Designing an antibody Fv against flavin reductase

The target is flavin reductase: MKIGIIGASKGVGYSLLTLALEENHQVSALLRNPSKITIENHNLNIIKGNIRDPEAVQSIVKNQDAICICIGIPPTQKPVDVFSIGAKNVLQAMASESSHQKLISVSGIGAGETKGHGGFLYDRILNPLLLKTIYQDKDRQEEIIKKSNVDWLIVRPGFLTDGQRTQKYQVIEDLTGIKAGNISRSDVADFILKQLTNPTHFGKTPLITY

The starting Fv, numbered sequentially along each chain: VH: QVQLQQPGTDLVKPGASVKLSCKASGYTSPVYILHWVKQRPGQGLEWIGNIIPFLDAINQNEKFKNKATLTVDKSSSTAYMHLSSLTSEDSAVYYCAIRTDDGMYWGQGTTLTVSS VL: DIVMTQSQKFMSTSVGDRVSVTCKASQNIDDLLAWYQQKPGQSPKALIYSASTRVSGVPDRFTGSGSGTDFTLTISDVQSEDLTEYFCEQFSQLPTTFGGGTKLEIK

In silico complex, binder last:
């Protein structure tokens, strides 16, 4: 399978890149700084650029079976638009392709229906204080993707850790009474790859958590 | 229960530096805030800054940006505060405290004395 | 920075009384306020968070009230161990800030 990964230098995107290569997929990665990935693999193609650049996005989207958006930024109170602009650029590039492509975007706790499901400390203090403008833009990102005609999945992971891949996580669509737990970045990558080979949650926005 | 272990006392000379430690145990969630708080004798509490490990975030009171450097060693669950260019005004009790979903837990404090 | 004001530095009371400690924020902090007790030579102990929610294990004679800018810690049926110092803290904005403290003394 040919997979384009945006945001592959660290976090979920890096875990996805390594897992996809281990399973013999062809991986193209869009990186602002290619030196952050030292992996040498004949199935790995590195493209220099960022999600704001339409030409770089066209290059990562071209000839792929699936596109995975795994971008993140440090906490900030300044206005944020990288998530929404990025989604627009990816969708425009996908519209220029003649073949069917899948889109998976990684969101987070605080976007959409997950608001209020992170617990007191996260919901009342951390998100409003440090993450408000990020999640306002992640809400815009999700809305842009949901309104599109592409085959999309929005993954909303619990609080990310650097644990092992356990393959023992819940996939939850109805958040009634749910408080998000943690999940390893490796298990988020596991879910993404499983959805690319056996799609059961496309057109949905599941919370994935332990 | 959450427990925060701090050394009880430290005595240093003016102009030196010191690294204060705070070892956390009994808490397993990644979502927490670790705070450093200063209390001079007979005075109130003053927030120095915090560490929010799951966000890789460090926030500091602007008043202390040139005095204190905050770090964490996640493998040992130990937070550190480095205080530089010490003066008598830095003589205080320094608390670490952890804020969780169900409360705020305080260490016993380290009494720092800066004396010639 | 948000200034937290506890206008009374000292309050006299007796065992069995009802006493109220006040705290005023310089701007709206919703209910993002905590109350702490500190005995001499000891670290602070959390009593109340979110303006009115008691920390587990805190006696029900401690109650918190208020929102916005004006907050009150009320101690009903004061006990001898309650004759110590109380601080408020806002955690709505960074830097988080504390009130100057109110010391309850025996009358």
């Amino acid at each position: 399978m040919k997979i384009g990964i945006i945001g592959a230098s660290k976090g979920v995107g890096y875990s996805l890149l390594t897992l996809a290569l281990e399973e013999n997929h062809q991986v193209s990665a869009l990186l602002r700084n290619p030196s952050k990935i030292t992996i040498e693999n004949h199935n790995l193609n590195i493209i220099k650029g960022n999600i704001r650049d339409p030409e770089a996005v066209q290059s990562i989207v071209k000839n792929q079976d699936a596109i995975c958006i795994c971008i993140g930024i440090p906490p900030t109170q300044k206005p944020v638009d990288v998530f929404s602009i990025g989604a627009k650029n990816v969708l425009q590039a996908m519209a220029s392709e003649s073949s069917h492509q899948k889109l998976i975007s990684v969101s987070g706790i605080g976007a959409g229906e997950t608001k209020g499901h992170g617990g007191f400390l996260y919901d009342r203090i951390l998100n409003p204080l440090l993450l408000k403008t990020i999640y306002q833009d992640k809400d815009r990102q999700e809305e842009i993707i949901k309104k599109s005609n592409v085959d999309w999945l929005i993954v909303r992971p619990g609080f990310l850790t650097d644990g092992q891949r356990t393959q023992k996580y819940q996939v939850i669509e109805d958040l009634t009474g749910i408080k998000a737990g943690n999940i390893s970045r490796s298990d988020v990558a596991d879910f993404i790859l499983k959805q690319l080979t056996n799609p059961t949650h496309f057109g949905k926005t599941p919370l994935i958590t332990y | 229960q959450v427990q925060l272990q701090q050394p009880g006392t430290d005595l240093v000379k003016p102009g030196a530096s010191v690294k204060l430690s705070c070892k956390a145990s009994g808490y397993t969630s990644p979502v927490y805030i670790l705070h450093w708080v200063k209390q001079r004798p007979g005075q109130g509490l003053e927030w120095i800054g915090n560490i929010i490990p799951f966000l890789d975030a460090i926030n500091q009171n602007e008043k202390f940006k040139n005095k204190a450097t905050l770090t964490v060693d996640k493998s040992s669950s130990t937070a550190y505060m480095h205080l530089s260019s010490l003066t008598s005004e830095d003589s205080a009790v320094y608390y670490c405290a952890i804020r969780t979903d169900d409360g705020m837990y305080w260490g016993q404090g380290t009494t720092l004395t800066v004396s010639s | 920075d948000i200034v937290m004001t506890q206008s009374q530095k000292f309050m006299s009371t007796s065992v069995g009384d009802r006493v109220s400690v006040t705290c005023k924020a310089s701007q709206n902090i919703d209910d993002l306020l905590a109350w702490y007790q500190q005995k001499p030579g000891q670290s602070p102990k959390a009593l109340i968070y979110s303006a009115s929610t008691r920390v587990s294990g805190v006696p029900d004679r401690f109650t918190g009230s208020g929102s916005g800018t004006d907050f009150t810690l009320t101690i009903s049926d004061v006990q001898s161990e309650d004759l110590t110092e109380y601080f408020c803290e806002q955690f709505s904005q960074l830097p988080t800030t504390f009130g100057g403290g109110t010391k309850l003394e025996i009358k």

All structures and outcomes described here are computed predictions, and none has been checked at the bench.

Round 1 changes heavy N to R at position 59 and heavy R to H at position 99. The asparagine grazes target L130, and the arginine rests on target L121. The variant is a poorer predicted binder than the start. Heavy R59 meets target P75 and L130, hydrogen bonding to the proline's backbone, and heavy H99 adds target I125. Light F91 loses target F120, so the gains may come with a poorer fit nearby.

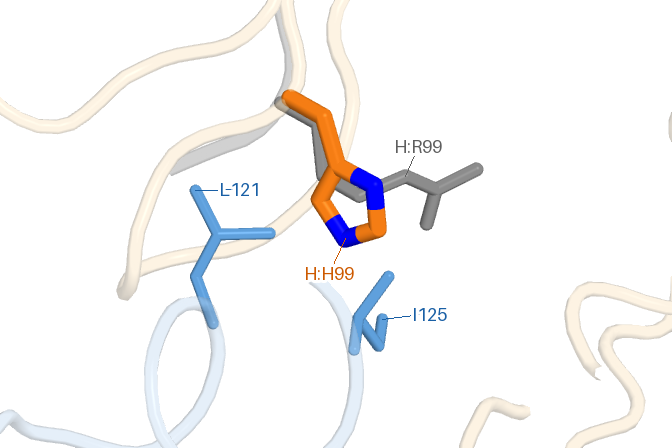
Heavy R to H at position 99, old side chain gray and new orange, with target L121 and I125 in blue. Here and below, any dashes link polar atoms that lie close in one sampled model; the text counts only contacts that most of the models share.

Round 2 tries heavy I to W at position 33 and heavy L to M at position 55. The isoleucine contacts target L121 and L126, the leucine target P75 and L131. A weaker binder is expected. The methionine adds target L130, while the tryptophan trades target L121 for I125 and L129, perhaps because it is too bulky for the original niche.

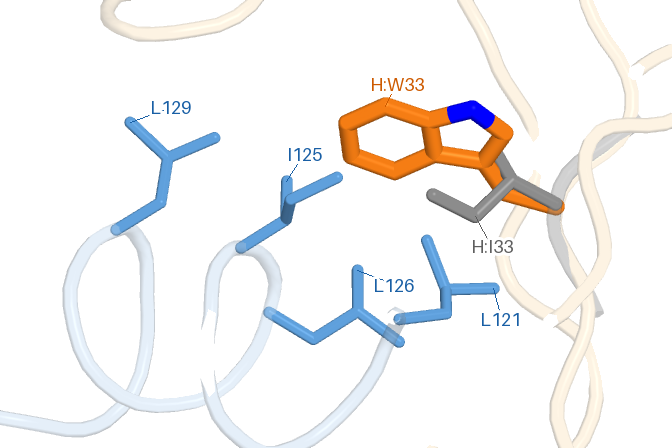
Heavy I to W at position 33, with target L121, I125, L126 and L129.

Round 3 pairs heavy F to V at position 54 with light L to Q at position 32. The phenylalanine lies against target Y122, L126 and F159, the leucine against target R124. These replacements are predicted to destabilize the complex. The glutamine hydrogen bonds to the target R124 backbone, but the valine keeps only target F159, probably leaving a hydrophobic patch underfilled.

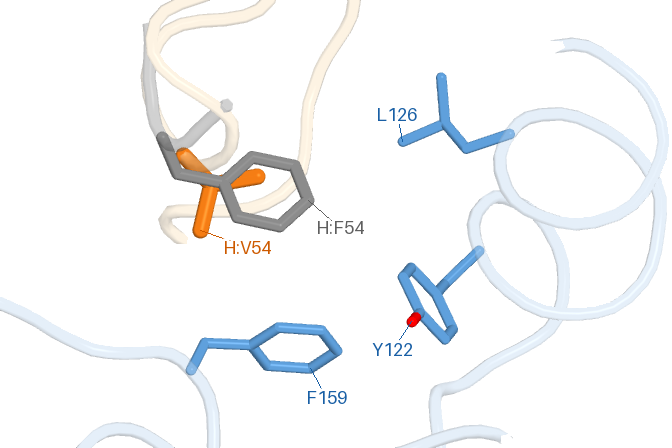
Heavy F to V at position 54, with target Y122, L126 and F159.

Round 4 makes heavy N to Y at position 59 and heavy R to M at position 99, where the old residues graze target L130 and contact target L121, respectively. Predicted binding is about unchanged, and the start remains the current lead. The tyrosine settles on target L130 and the methionine keeps target L121. Light L32 and F91 lose their packing, possibly cancelling a gain.

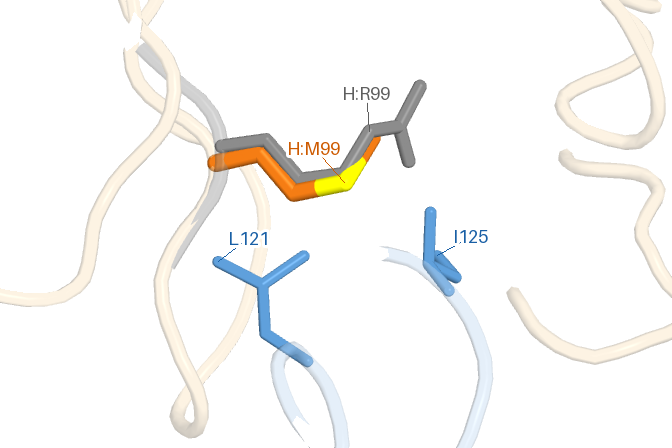
Heavy R to M at position 99, with target L121 and I125.

Round 5 combines heavy F to R at position 54 with light F to L at position 91. The heavy ring covers target Y122, L126 and F159, the light ring target F120 and I125. The result is expected to be a much weaker binder. The arginine leaves its patch to hydrogen bond with target N182, and the leucine only skims target I125 and L129. A polar contact seems a poor exchange for aromatic packing.

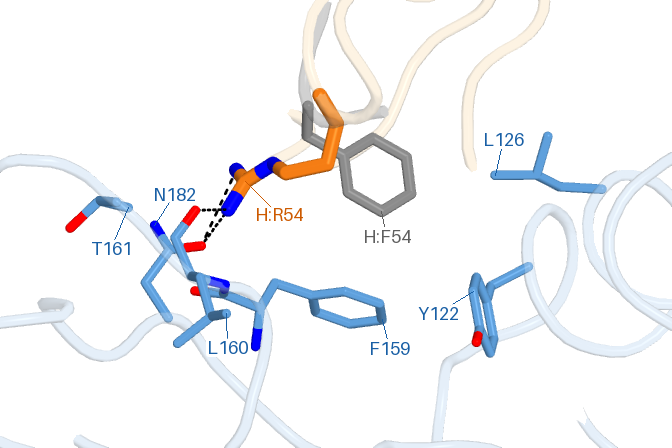
Heavy F to R at position 54, with target Y122, L126, F159 and N182.

Round 6 changes light L to A at position 32 and light L to V at position 94. These leucines touch target R124 and L129, respectively. The design is a poorer predicted binder. Neither new side chain holds a steady contact, presumably for lack of reach.

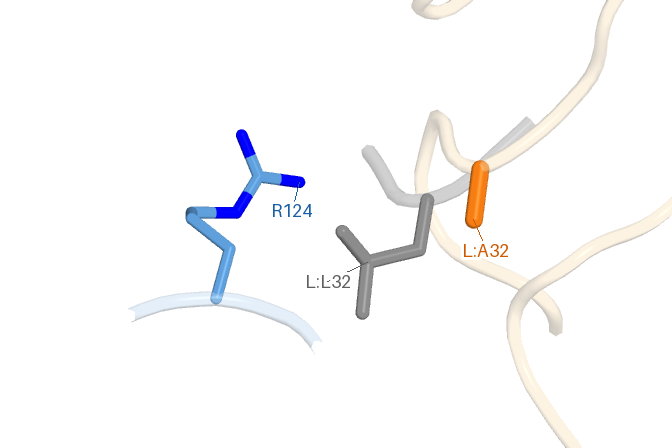
Light L to A at position 32, with target R124.

Round 7 introduces heavy V to L at position 31 and light F to M at position 91. The valine sits on target L121 and F159, the phenylalanine on target F120 and I125. Weaker binding is expected. Although the leucine adds target Y122, the methionine merely brushes target I125, so losing the ring may outweigh the gain.

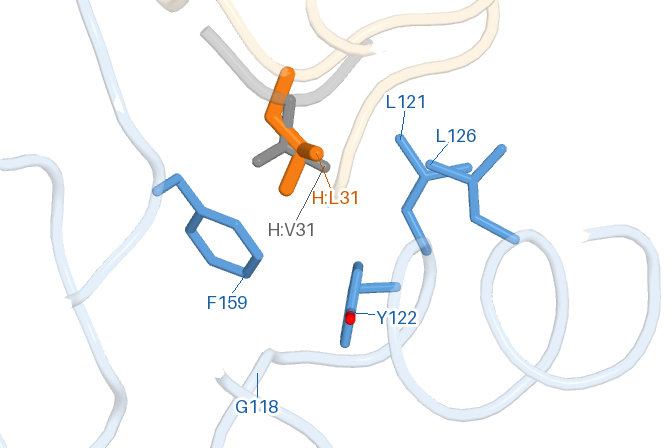
Heavy V to L at position 31, with target L121, Y122 and F159.

Round 8 tries heavy I to M at position 33 and heavy T to I at position 100. The isoleucine contacts target L121 and L126, while the threonine hardly reaches L121. The variant is a comparable predicted binder and is not kept. Both new residues repeat the old contacts. Heavy D101 loses its hydrogen bonds to the target backbone, perhaps offset by heavy D102 meeting target F120.

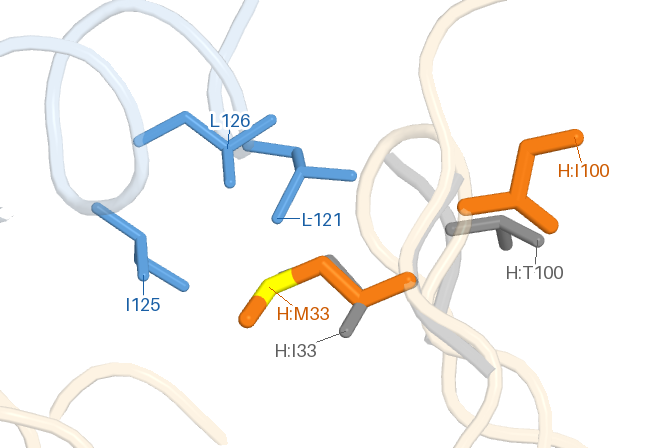
Heavy I to M at position 33 and T to I at position 100, with target L121, I125 and L126.

Round 9 makes light L to K at position 32 and light F to Y at position 91. The leucine touches target R124, the phenylalanine target F120 and I125. The pair is predicted to destabilize the complex. The lysine puts positive charge beside target R124, likely repelling it, and light Y91 and S50 are both out of contact with target F120.

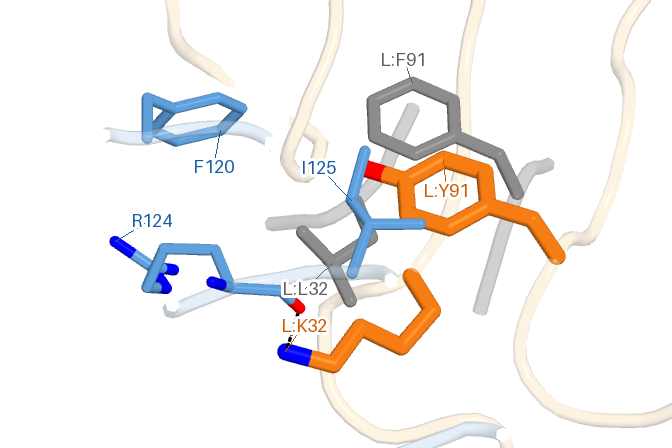
Light L to K at position 32 and F to Y at position 91, with target F120, R124 and I125.

Round 10 combines heavy D to W at position 101 with light F to M at position 91. The aspartate touches target G119, hydrogen bonds to the target backbone at F120 and L121, and forms a salt bridge with target K179. The phenylalanine contacts target F120 and I125. A far weaker binder is expected. No reliable binding arrangement emerges, so the new contacts are unknown. Tryptophan cannot reproduce the aspartate's polar interactions, a plausible cause.

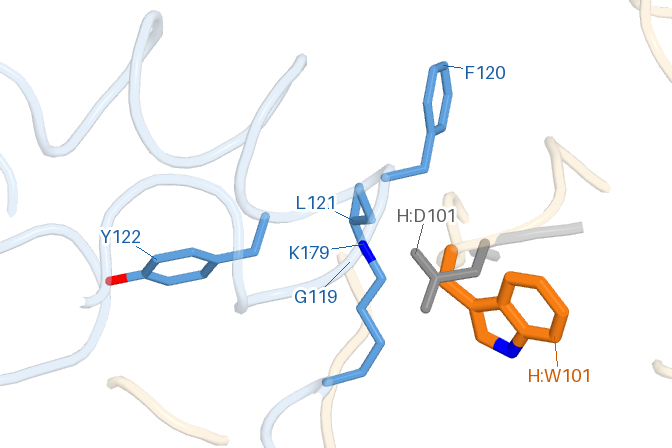
Heavy D to W at position 101, with target G119, F120, L121 and K179.

Round 11 changes heavy P to Y at position 30 and light F to Y at position 91. The proline rests on target T161 and N182, the phenylalanine on target F120 and I125. This gives a poorer predicted binder. Heavy Y30 adds target F159 and L160, hydrogen bonding to the latter's backbone. Light positions 50 and 91 again lose target F120, and light L32 loses target R124, which may cost more.

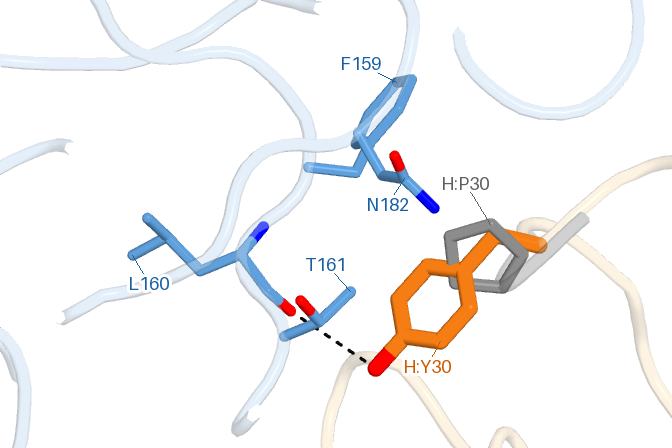
Heavy P to Y at position 30, with target F159, L160, T161 and N182.

Round 12 tries heavy A to V at position 57 and heavy T to L at position 100. The old residues only graze target P75 and L121, respectively. The replacements are predicted to stabilize the complex, and both enter the current lead. The valine now sits against target P75 while the leucine stays peripheral. Filling that gap is the likelier benefit, though neither replacement is tested alone.

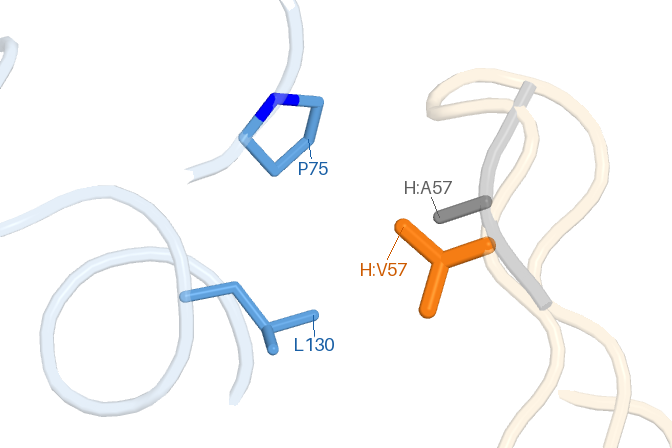
Heavy A to V at position 57, with target P75 and L130.

Round 13 makes light D to N at position 31 and light L to F at position 32. In the current lead, the aspartate forms a salt bridge with target R124 and the leucine just brushes target F120 and R124. The variant is expected to be a weaker binder. The phenylalanine engages target F120, R124 and I125, but the salt bridge becomes a hydrogen bond, suggesting that charge matters more here than extra packing.

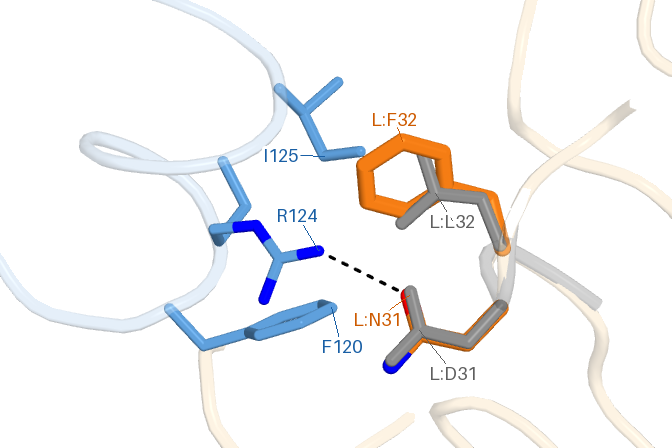
Light D to N at position 31 and L to F at position 32, with target F120, R124 and I125.

Round 14 pairs light L to P at position 32 with light L to K at position 94. The first leucine skims target F120 and R124, the second target L129. Predicted binding is poorer. The proline meets target I125 and the lysine finds no lasting partner. Proline may strain the loop, and a charge may suit this hydrophobic edge badly.

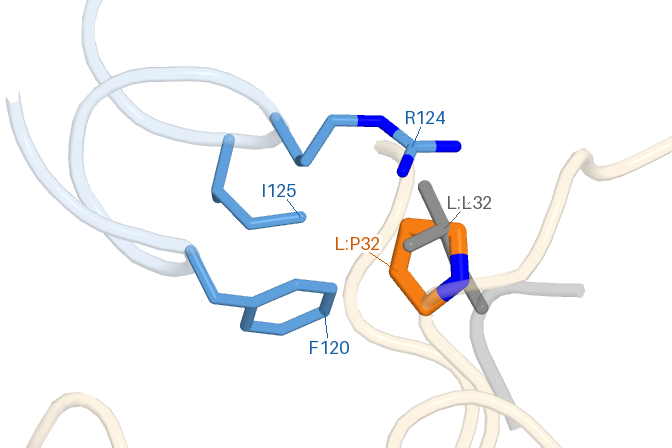
Light L to P at position 32, with target F120, R124 and I125.

Round 15 changes heavy R to F at position 99 and heavy L to I at position 100. The arginine rests on target L121, which the leucine scarcely reaches. The design is a far poorer predicted binder. The phenylalanine contacts target F120, L121 and I125, the isoleucine disengages, and heavy D101 loses target G119 and its backbone hydrogen bonds. Since round 8 tolerates losing those bonds, the ring may disturb the loop more broadly.

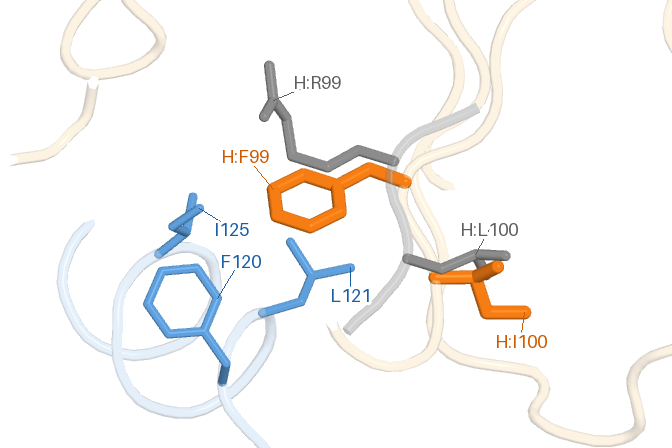
Heavy R to F at position 99 and L to I at position 100, with target F120, L121 and I125.

Round 16 introduces heavy P to A at position 30 and heavy Y to H at position 32. The proline contacts target T161 and N182, and the tyrosine grazes target L121. The result is expected to be a stronger binder and becomes the current lead. The alanine's backbone hydrogen bonds to target N182, heavy V31 gains target Y122, and light L32 gains target I125. Alanine has the backbone NH that proline lacks, which may explain the gain, though the still peripheral histidine could contribute.

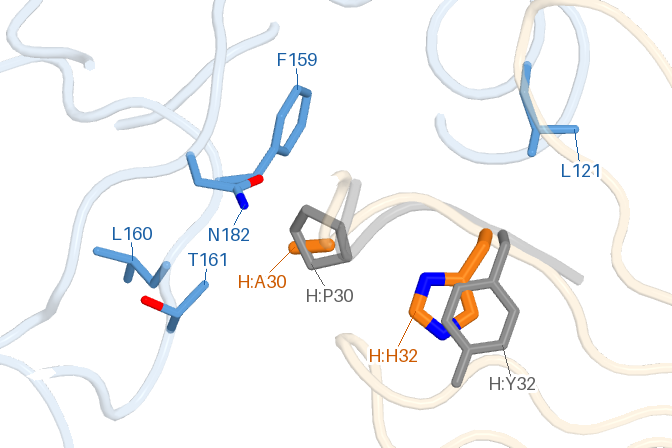
Heavy P to A at position 30 and Y to H at position 32, with target L121, T161 and N182.

Round 17 makes heavy A to P at position 30 and heavy V to A at position 57. The alanine's backbone bonds to target N182, and the valine touches target P75. These reversions are predicted to destabilize the complex. The proline lies against target F159, T161 and N182, but heavy positions 28 and 30 lose their hydrogen bonds to N182, and heavy A57 has no steady contact. At least one of heavy A30 and V57 therefore appears to matter.

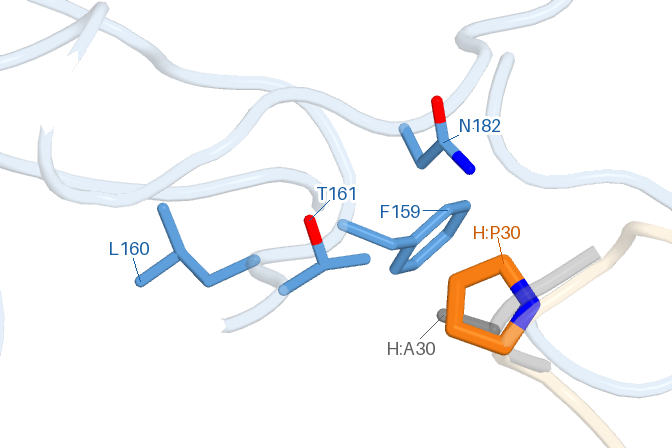
Heavy A to P at position 30, with target F159, T161 and N182.

The best design comes from round 16 and is a far better predicted binder than the start, with a confidently modelled interface. It carries heavy A30, H32, V57 and L100, with the light chain unchanged: VH: QVQLQQPGTDLVKPGASVKLSCKASGYTSAVHILHWVKQRPGQGLEWIGNIIPFLDVINQNEKFKNKATLTVDKSSSTAYMHLSSLTSEDSAVYYCAIRLDDGMYWGQGTTLTVSS VL: DIVMTQSQKFMSTSVGDRVSVTCKASQNIDDLLAWYQQKPGQSPKALIYSASTRVSGVPDRFTGSGSGTDFTLTISDVQSEDLTEYFCEQFSQLPTTFGGGTKLEIK

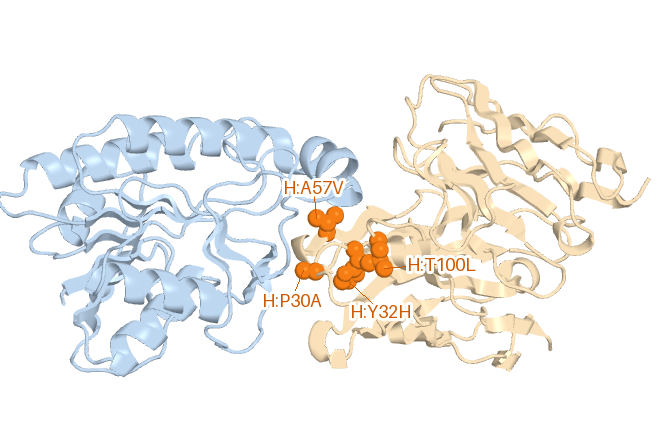
The final complex, target pale blue and binder pale orange, with side chains that differ from the start as orange spheres.

The predictions favor close-fitting hydrophobic cover for target F120, L121, Y122, I125, L126 and F159. That means aromatic rings at heavy F54, light Y49 and light F91, and moderate aliphatic side chains at heavy V31, I33 and I52 and light L32. Heavy L55 and V57 extend the cover to target L131 and P75. The favored polar anchors are acidic heavy D101 and light D31, facing target K179 and R124, and a backbone free to bond with target N182 at heavy T28 and A30.

Because replacements come in pairs, individual penalties are inferred. The predictions disfavor rings at heavy 99, tryptophan at heavy 33 or 101, replacing heavy F54 or light F91, neutralizing light D31, shortening light L32 and L94, and placing positive charge beside target R124. Extra contacts alone do not make a better predicted binder.